# Designing an antibody against a phage tail assembly chaperone

The target is a phage tail assembly chaperone from Priestia megaterium: MAKAKKSNALEALLNANPDVREQVYIKRFDAEFTITGLDQDAFESAQEEASFDGKLNQKELNNILIARSCVDPDFSDSDLIEKYGARDAGDCVNKALKFGEIATLTEKIVELSGLDTSLDKAKN

The starting Fv, our first parent, has heavy (HC) and light (LC) chains, each numbered sequentially: VH: QVQLVQSGAEVKKPGASVKVSCKASGYRFGMEVAHWVRQAPGQGLEWMGYILILYRLPKYAQNFQDRVTMTRDTSISTAYMELSRLRSDDTAVYYCAREGWDDDDTYQFYWGQGTTVTVSS VL: DIVMSQSPSSLSASVGDRVTITCKSSQSINSSSEDNHEFAWYQQKPGKSPKLLIYWISNRASGVPDRFSGSGSGTDFTLTISSLQPEDFATYYCQQDYSGYTFGQGTKLEIK

This is the structural model for those sequences.
Amino acid sequence: MAKAKKSNALEALLNANPDVREQVYIKRFDAEFTITGLDQDAFESAQEEASFDGKLNQKELNNILIARSCVDPDFSDSDLIEKYGARDAGDCVNKALKFGEIATLTEKIVELSGLDTSLDKAKN
Amino acid sequence: QVQLVQSGAEVKKPGASVKVSCKASGYRFGMEVAHWVRQAPGQGLEWMGYILILYRLPKYAQNFQDRVTMTRDTSISTAYMELSRLRSDDTAVYYCAREGWDDDDTYQFYWGQGTTVTVSS
Amino acid sequence: DIVMSQSPSSLSASVGDRVTITCKSSQSINSSSEDNHEFAWYQQKPGKSPKLLIYWISNRASGVPDRFSGSGSGTDFTLTISSLQPEDFATYYCQQDYSGYTFGQGTKLEIK
Repeated sequence: MAKAKKSNALEALLNANPDVREQVYIKRFDAEFTITGLDQDAFESAQEEASFDGKLNQKELNNILIARSCVDPDFSDSDLIEKYGARDAGDCVNKALKFGEIATLTEKIVELSGLDTSLDKAKN
Repeated sequence: QVQLVQSGAEVKKPGASVKVSCKASGYRFGMEVAHWVRQAPGQGLEWMGYILILYRLPKYAQNFQDRVTMTRDTSISTAYMELSRLRSDDTAVYYCAREGWDDDDTYQFYWGQGTTVTVSS
Repeated sequence: DIVMSQSPSSLSASVGDRVTITCKSSQSINSSSEDNHEFAWYQQKPGKSPKLLIYWISNRASGVPDRFSGSGSGTDFTLTISSLQPEDFATYYCQQDYSGYTFGQGTKLEIK
């Protein structure tokens, strides 16, 4: 049996769970919301969907990211959509959650997804 | 109480760069947009761009896009605007403004005190 | 870019007067989102930074007196001060963020 003495980074990467989840407590519901990280493609798709005439709507972006990241509850659930009279999952987030709850979830999603790191300067 | 405190006045030569800071206090960050707006002497307001604080995602006005960089450091609640290749017509007061919503869904839009940048030979 | 044209560029008025300032956009300001009436008014006193007065066309910002009101749609927008007070002498700017971000050239309100 060879003695493994090297590459803590390699060992860490081999042991990493690529499908990271986190639970976020939301006081008003006395419940844990379960979120997962989003990759770059999911973020770029959300950014495009939240854009109208070249202008990004940050409020809509936050709602879409929550809708895509939150695995419990599932904001595309037909009972939730009907209860809140929502057009889609992002609209359901907007109608079901208060601003502070959306802010908390969005902050955790950005952290879990690694989106709070440096990005290249965006051009219009 | 929200406060936005900007760095002090600067005098620069043409061709140089300036970096203006904007430190926020008394406010919860997470959904903030930090805008930069300038005002030349005797002139109106000119939007330069914004940065989405949480995402570190900037968007620049077209006429500044090749000269401006907007960044932030969330650990000290500070936004930055750097303008390069300065010209005499960049002489202006540079304002930061922070746009966001509070916990009561009330729209908030606060301005810093302004930073005078003078570009002269 | 959407151009915002304010009228008048300046005016003189007395305390107690009703004042109307208009802003015309080069394109219709409509949003597909119910939350995005992308038009605001700002007040700026000499030597001071601007202050938000009205957002979403007609919503008064926190602490703004009832004498300030905003209205409009499409390309035509109006700020009204129903009874002018001494502290209202300032420059007023309209601003759109429907497509890009642009300000009107300002309207200077002076004491008569």

All structures and binding outcomes here are predictions, not experimental measurements.

## 1. HC Gly30Glu and Met31Val

In CDR-H1, HC Gly30 grazes target Glu107, while HC Met31 rests against target Asn62, Phe99 and Ala103. What happens with glutamate and valine in their places?

The mutant ranks lower and is dropped. No reliable pose emerges, so charge repulsion and lost packing are only guesses.

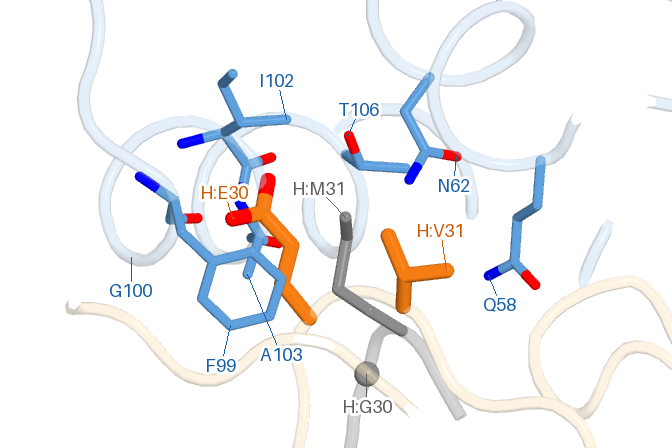
HC Met31Val and Gly30Glu are overlaid on the parent's pose near target Asn62, Phe99 and Ala103, with old side chains gray, new ones orange and target residues blue. Here and below, any dashes link polar atoms that lie close in one sampled model; the text follows the consensus of the predictions, so the two can differ.

## 2. HC Gly30Gln

What if HC Gly30, beside target Glu107, becomes glutamine on its own?

Computed binding goes up, making this the parent. The glutamine only brushes target Gln58 and Glu107. The benefit may be indirect, since HC Leu52 now meets target Leu56, and HC Arg56 and Thr71 reach target Asp120.

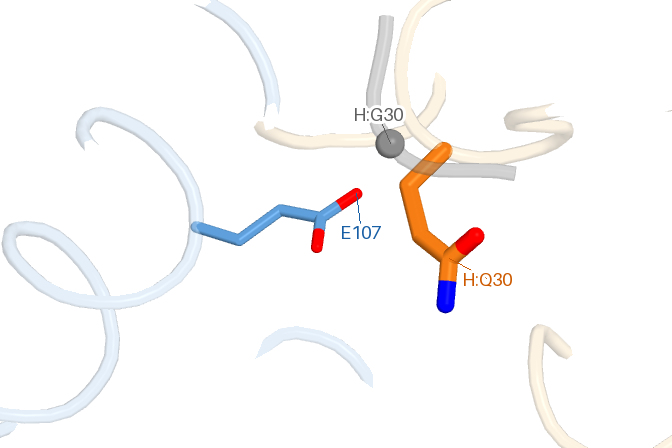
HC Gly30Gln is shown with target Glu107.

## 3. LC Asp97Ser and Gly100Ala

In CDR-L3, LC Asp97 holds target Lys55 through a salt bridge and a backbone hydrogen bond; LC Gly100 has no stable contact. How do serine and alanine compare?

The ranking hardly moves, and the parent stays. Serine keeps only the backbone bond and alanine adds no contact, suggesting that this salt bridge is dispensable.

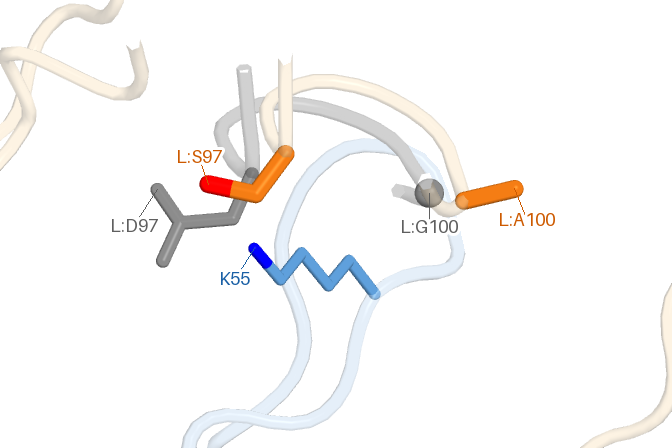
LC Asp97Ser and Gly100Ala appear with target Lys55.

## 4. LC Ser33Lys and Gly100Leu

Neither LC Ser33, in CDR-L1, nor LC Gly100 touches the target consistently. Do longer side chains make a difference?

The pair is predicted to strengthen binding and is kept. Lysine forms a salt bridge with target Glu60, leucine lies against target Lys55, and hydrogen bonds to target Leu56 and Asp53 appear elsewhere. Greater reach plausibly helps, though neither mutation is tested alone.

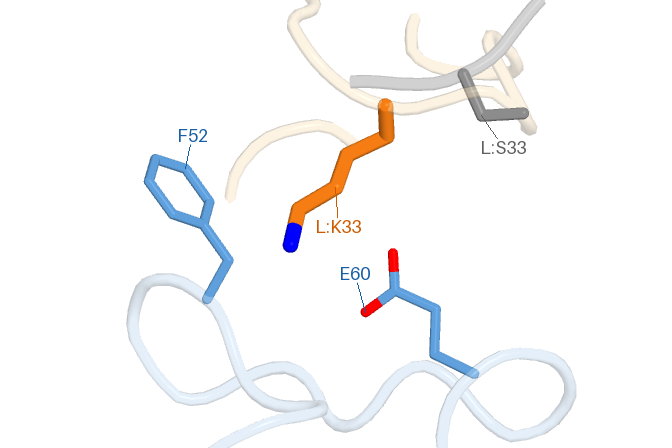
LC Ser33Lys is drawn with target Phe52 and Glu60.

## 5. HC Met31Asn, Tyr55Asn and Trp101Phe

HC Met31 contacts target Phe99 and Ala103, and HC Trp101, in CDR-H3, meets target Lys59. In CDR-H2, HC Tyr55 nestles among target Phe43, Gln58, Leu61, Leu65 and Val110, hydrogen-bonding to Asn62. What if all three shrink?

Computed binding goes down sharply, and the parent stands. The mutant cannot be placed with confidence. Removing tyrosine from its hydrophobic surroundings is a likely contributor.

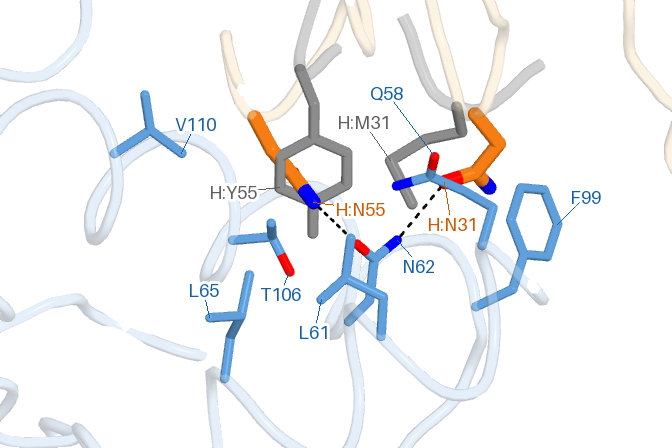
HC Tyr55Asn and Met31Asn appear with target Leu61, Asn62 and Phe99.

## 6. HC Leu52Phe and Leu54Asn

HC Leu52 touches target Leu56 and Gln58, while HC Leu54 lies along a target helix at Thr106, Glu107 and Val110. How does CDR-H2 take a ring and an amide?

This mutant ranks far lower and is discarded. Without a dependable pose, crowding by phenylalanine and lost hydrophobic packing at asparagine both remain possible.

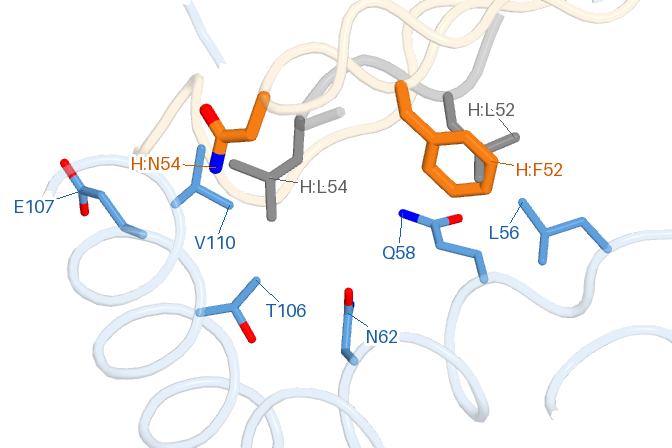
HC Leu54Asn and Leu52Phe are shown with target Leu56, Gln58 and Val110.

## 7. HC Arg56Lys and Asp105Thr, LC Leu100Lys

Salt bridges join HC Arg56 to target Asp120 and HC Asp105 to target Lys59, while LC Leu100 leans on target Lys55. What does rearranging these charges do?

It is predicted to weaken binding, so the parent remains. Both bridges and the leucine's contact disappear, and any of these losses could matter.

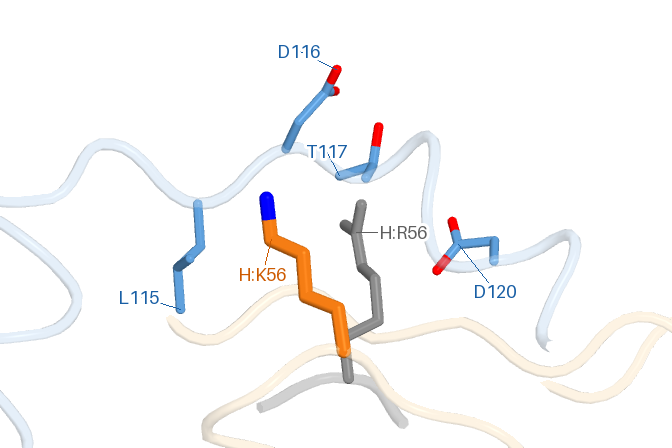
HC Arg56Lys is drawn with target Thr117 and Asp120.

## 8. HC Leu54Gln and Lys59Thr, LC Asp97Tyr

HC Leu54 covers the helix around target Val110, HC Lys59 touches target Gly54, and LC Asp97 pairs with target Lys55. How do glutamine, threonine and tyrosine fare?

They rank far lower and are rejected, with no trustworthy pose. Both mutants with a polar residue at HC 54 fall steeply, hinting that it needs a hydrophobic one, although neither isolates the change.

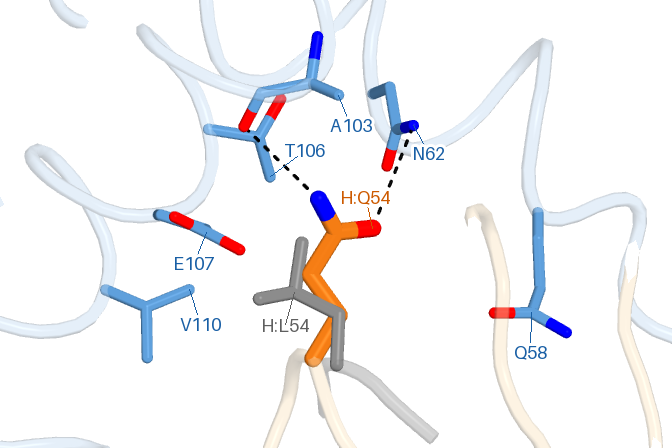
HC Leu54Gln appears with target Thr106, Glu107 and Val110.

## 9. HC Leu57Trp

HC Leu57, in CDR-H2, sits against target Phe43 and Gln47. What does a large aromatic side chain do here?

It is predicted to weaken binding greatly, and leucine stays. Tryptophan adds contacts with target Leu56 and Leu61, but other residues lose their hold on the target loop at Asp53, Lys55 and the Leu56 backbone. Its bulk probably disturbs that loop's fit.

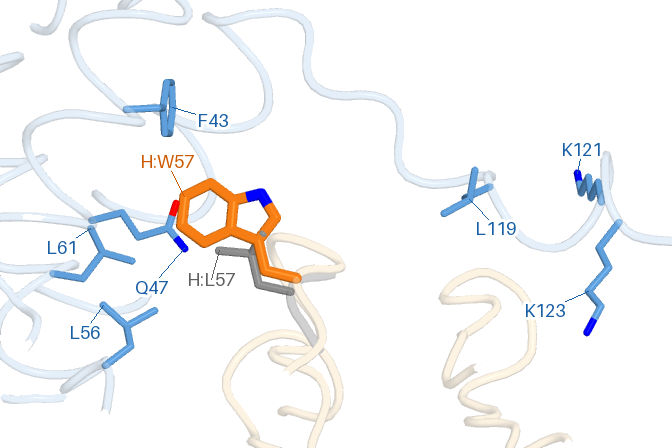
HC Leu57Trp is shown with target Phe43, Gln47, Leu56 and Leu61.

## 10. HC Tyr50Gln

HC Tyr50, in CDR-H2, hydrogen-bonds to the backbone of target Leu56. Can glutamine do the same job?

Computed binding goes down, so tyrosine is retained. Glutamine finds no lasting contact, the pose shifts, and packing against target Phe43, Phe52 and Ala103 is lost elsewhere. The shorter side chain seemingly cannot span the gap.

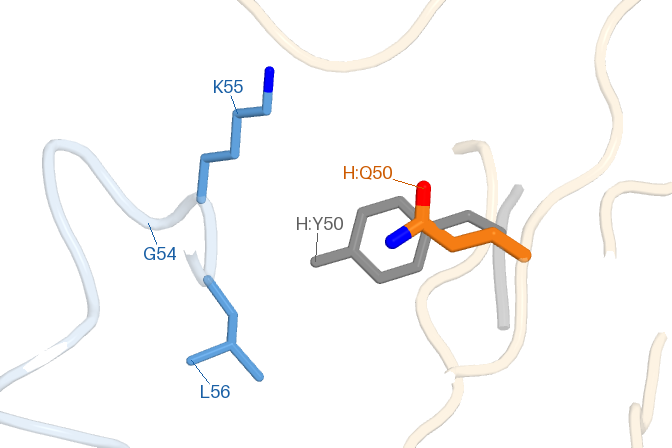
HC Tyr50Gln is drawn with target Gly54, Lys55 and Leu56.

## 11. HC Met31Gln, LC Ser31Tyr and Asp97Thr

HC Met31 lies against target Phe99 and Ala103, LC Ser31 has no regular partner, and LC Asp97 bonds to target Lys55. Where does changing all three lead?

The mutant ranks higher and becomes the parent. Glutamine preserves methionine's packing and adds hydrogen bonds to target Asn62, Thr106 and Glu107, plus a backbone bond to Gln58. Tyrosine makes no steady contact, and threonine keeps only the backbone bond. Glutamine's network is the likeliest explanation, though it is not isolated here.

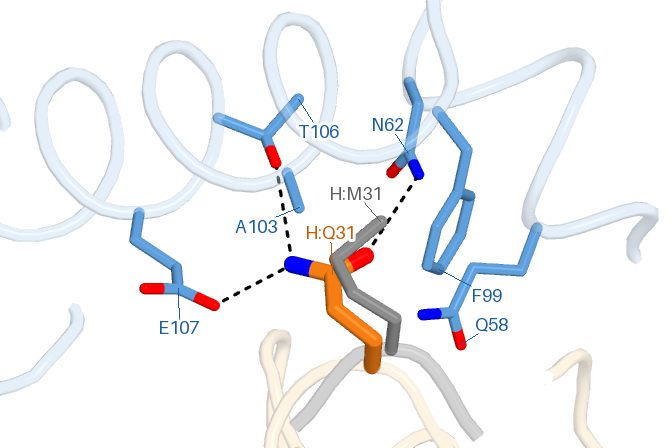
HC Met31Gln appears with target Asn62, Phe99, Thr106 and Glu107.

## 12. HC Glu32Gln and Leu57Ile

HC Glu32 skims target Gln58, and HC Leu57 now contacts target Gln47 and Leu56. Does removing a charge and moving a methyl branch matter?

Computed binding goes up, and both mutations carry forward. Isoleucine also reaches target Phe43, while glutamine still only skims Gln58. HC Val33 and Trp101 gain packing on target Gln58 and Phe99, respectively. A closer fit may outweigh the loss of a salt bridge between HC Arg28 and target Glu107.

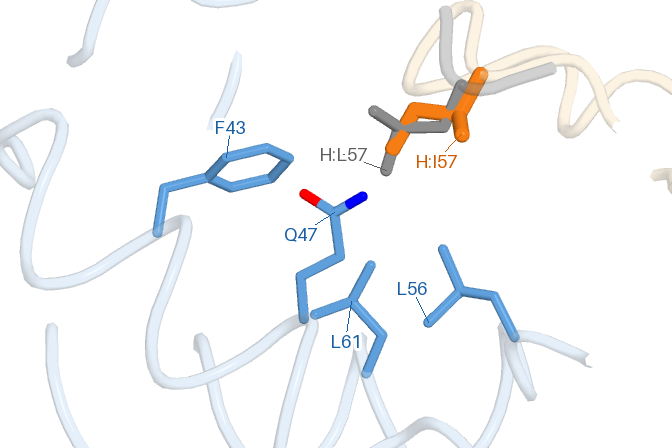
HC Leu57Ile is shown with target Phe43, Gln47 and Leu56.

## 13. HC Gln30Leu, LC Ser99Gly

HC Gln30 brushes target Gln58 and Glu107, and LC Ser99 hydrogen-bonds to target Asp53. What follows when both polar groups go?

Predicted binding is essentially unchanged, and the parent stays. Leucine settles against target Glu107 while glycine gives up the hydrogen bond; the effects may cancel or both be small.

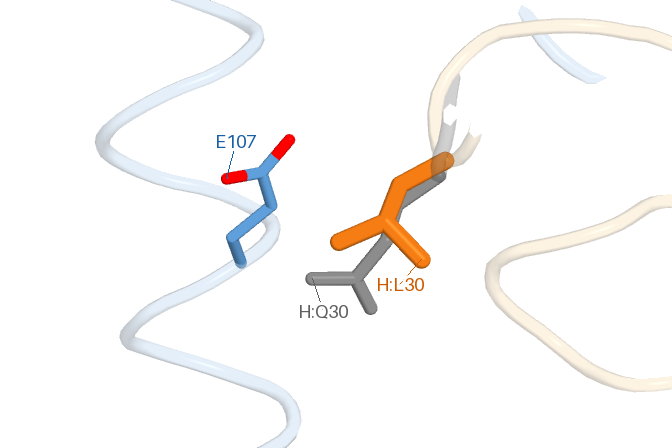
HC Gln30Leu is drawn with target Glu107.

## 14. HC Gly100Phe and Asp105Gly, LC Ser99Gly

In CDR-H3, HC Gly100 has no stable contact and HC Asp105 pairs with target Lys59; LC Ser99 bonds to target Asp53. What do a phenylalanine and two glycines bring?

The combination ranks lower and is set aside. Phenylalanine finds no partner, both polar links vanish, and HC Gln31 loses some contacts. The salt bridge may matter, since both mutants that replace HC Asp105 rank lower, but each carries other changes.

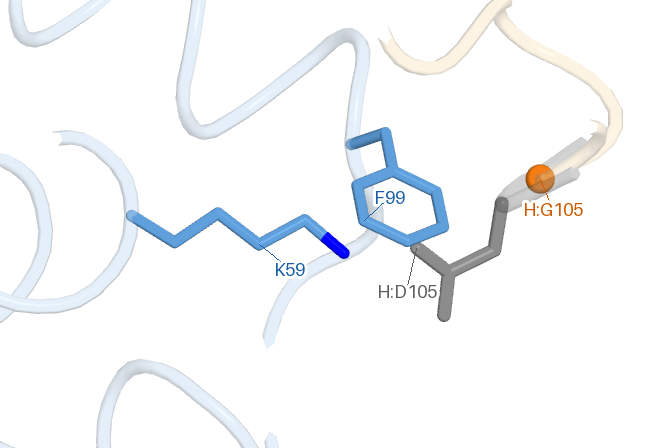
HC Asp105Gly appears with target Lys59 and Phe99.

## 15. HC Ile53Leu and Lys59Asp, LC Tyr98Phe

HC Ile53 grazes target Gln58, HC Lys59 meets target Gly54, and LC Tyr98 rests on target Phe52. How do two conservative swaps and a charge reversal add up?

Together they are predicted to weaken binding, and none is kept. Contacts fade at all three sites, and HC Tyr50 loses its bond to target Leu56. The loosening may be shared among the mutations.

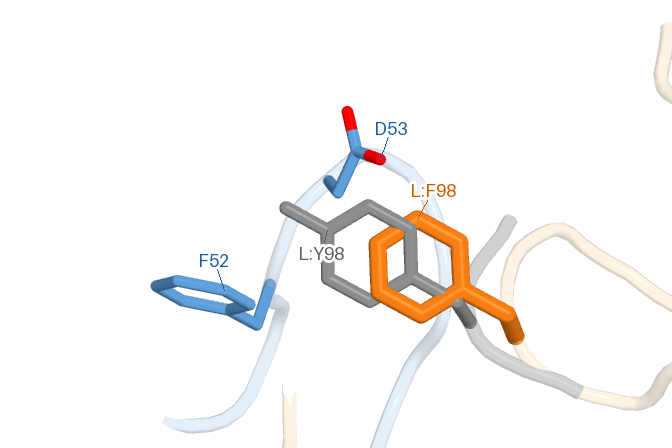
LC Tyr98Phe is shown with target Phe52 and Asp53.

## 16. HC Tyr55Trp, LC Tyr101Asp

HC Tyr55 occupies the hydrophobic patch around target Leu61, and LC Tyr101, in CDR-L3, flanks target Lys55. What comes of a larger ring and an acid?

Computed binding goes down steeply, leaving the parent in place. Tryptophan adds contacts with target Thr106 and Leu115, and aspartate forms a salt bridge with target Lys55. However, HC Gln31 loses its bond to target Asn62, and HC Val33 and Trp101 lose packing. These contacts do not readily explain so large a fall.

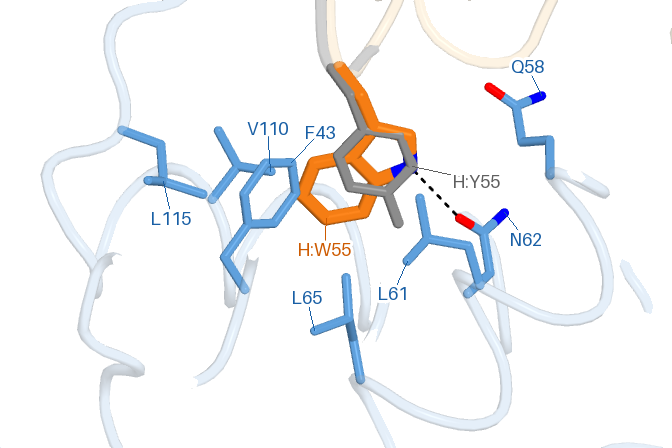
HC Tyr55Trp is drawn with target Phe43, Leu61, Asn62 and Leu115.

## 17. HC Gln31Phe

HC Gln31 lies against target Phe99 and Ala103 while hydrogen-bonding to Asn62, Thr106 and Glu107. How does phenylalanine suit this site?

It ranks lower, so glutamine stays. The ring makes packing contacts and the backbone bond to target Gln58 survives, but the side-chain hydrogen bonds go, and HC Leu54 and Asp105 lose contacts. The site appears to prefer a slimmer, polar residue.

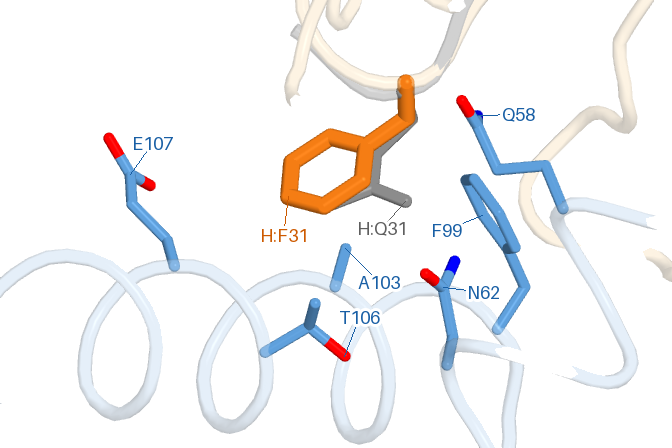
HC Gln31Phe appears with target Asn62, Phe99, Thr106 and Glu107.

## What the predictions favor

The best design is mutant 12, which ranks far higher than the start and has a confidently predicted interface. It carries HC Gly30Gln, Met31Gln, Glu32Gln and Leu57Ile, with LC Ser31Tyr, Ser33Lys, Asp97Thr and Gly100Leu.

Its sequence is: VH: QVQLVQSGAEVKKPGASVKVSCKASGYRFQQQVAHWVRQAPGQGLEWMGYILILYRIPKYAQNFQDRVTMTRDTSISTAYMELSRLRSDDTAVYYCAREGWDDDDTYQFYWGQGTTVTVSS VL: DIVMSQSPSSLSASVGDRVTITCKSSQSINYSKEDNHEFAWYQQKPGKSPKLLIYWISNRASGVPDRFSGSGSGTDFTLTISSLQPEDFATYYCQQTYSLYTFGQGTKLEIK

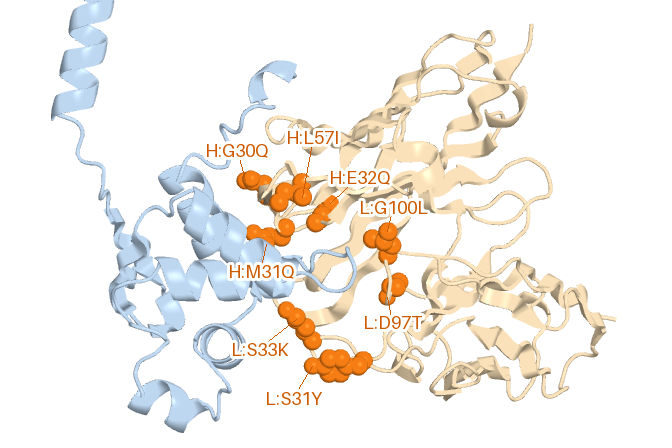
The final complex shows the target in pale blue and the binder in pale orange, with side chains changed from the start as orange spheres.

Against the target's helices, the predictions favor closely fitting side chains: leucines at HC 52 and 54, tyrosine at HC 55, isoleucine at HC 57, and a glutamine at HC 31 that both packs and hydrogen-bonds. Along the target loop from Phe52 to Leu56, they favor the long hydrogen-bonding reach of HC Tyr50, with packing from LC Tyr98, Leu100 and Tyr101. Complementary charges at HC Arg56, HC Asp105 and LC Lys33 also seem useful, whereas LC 97 needs no charge. Many of these preferences are inferred from combined mutations.

The predictions argue against larger aromatics at HC 31 and 57, and probably at HC 52 and 55, as well as amide side chains at HC 50 and probably HC 54 and 55. An added contact seems worth little when it costs the neighboring residues theirs.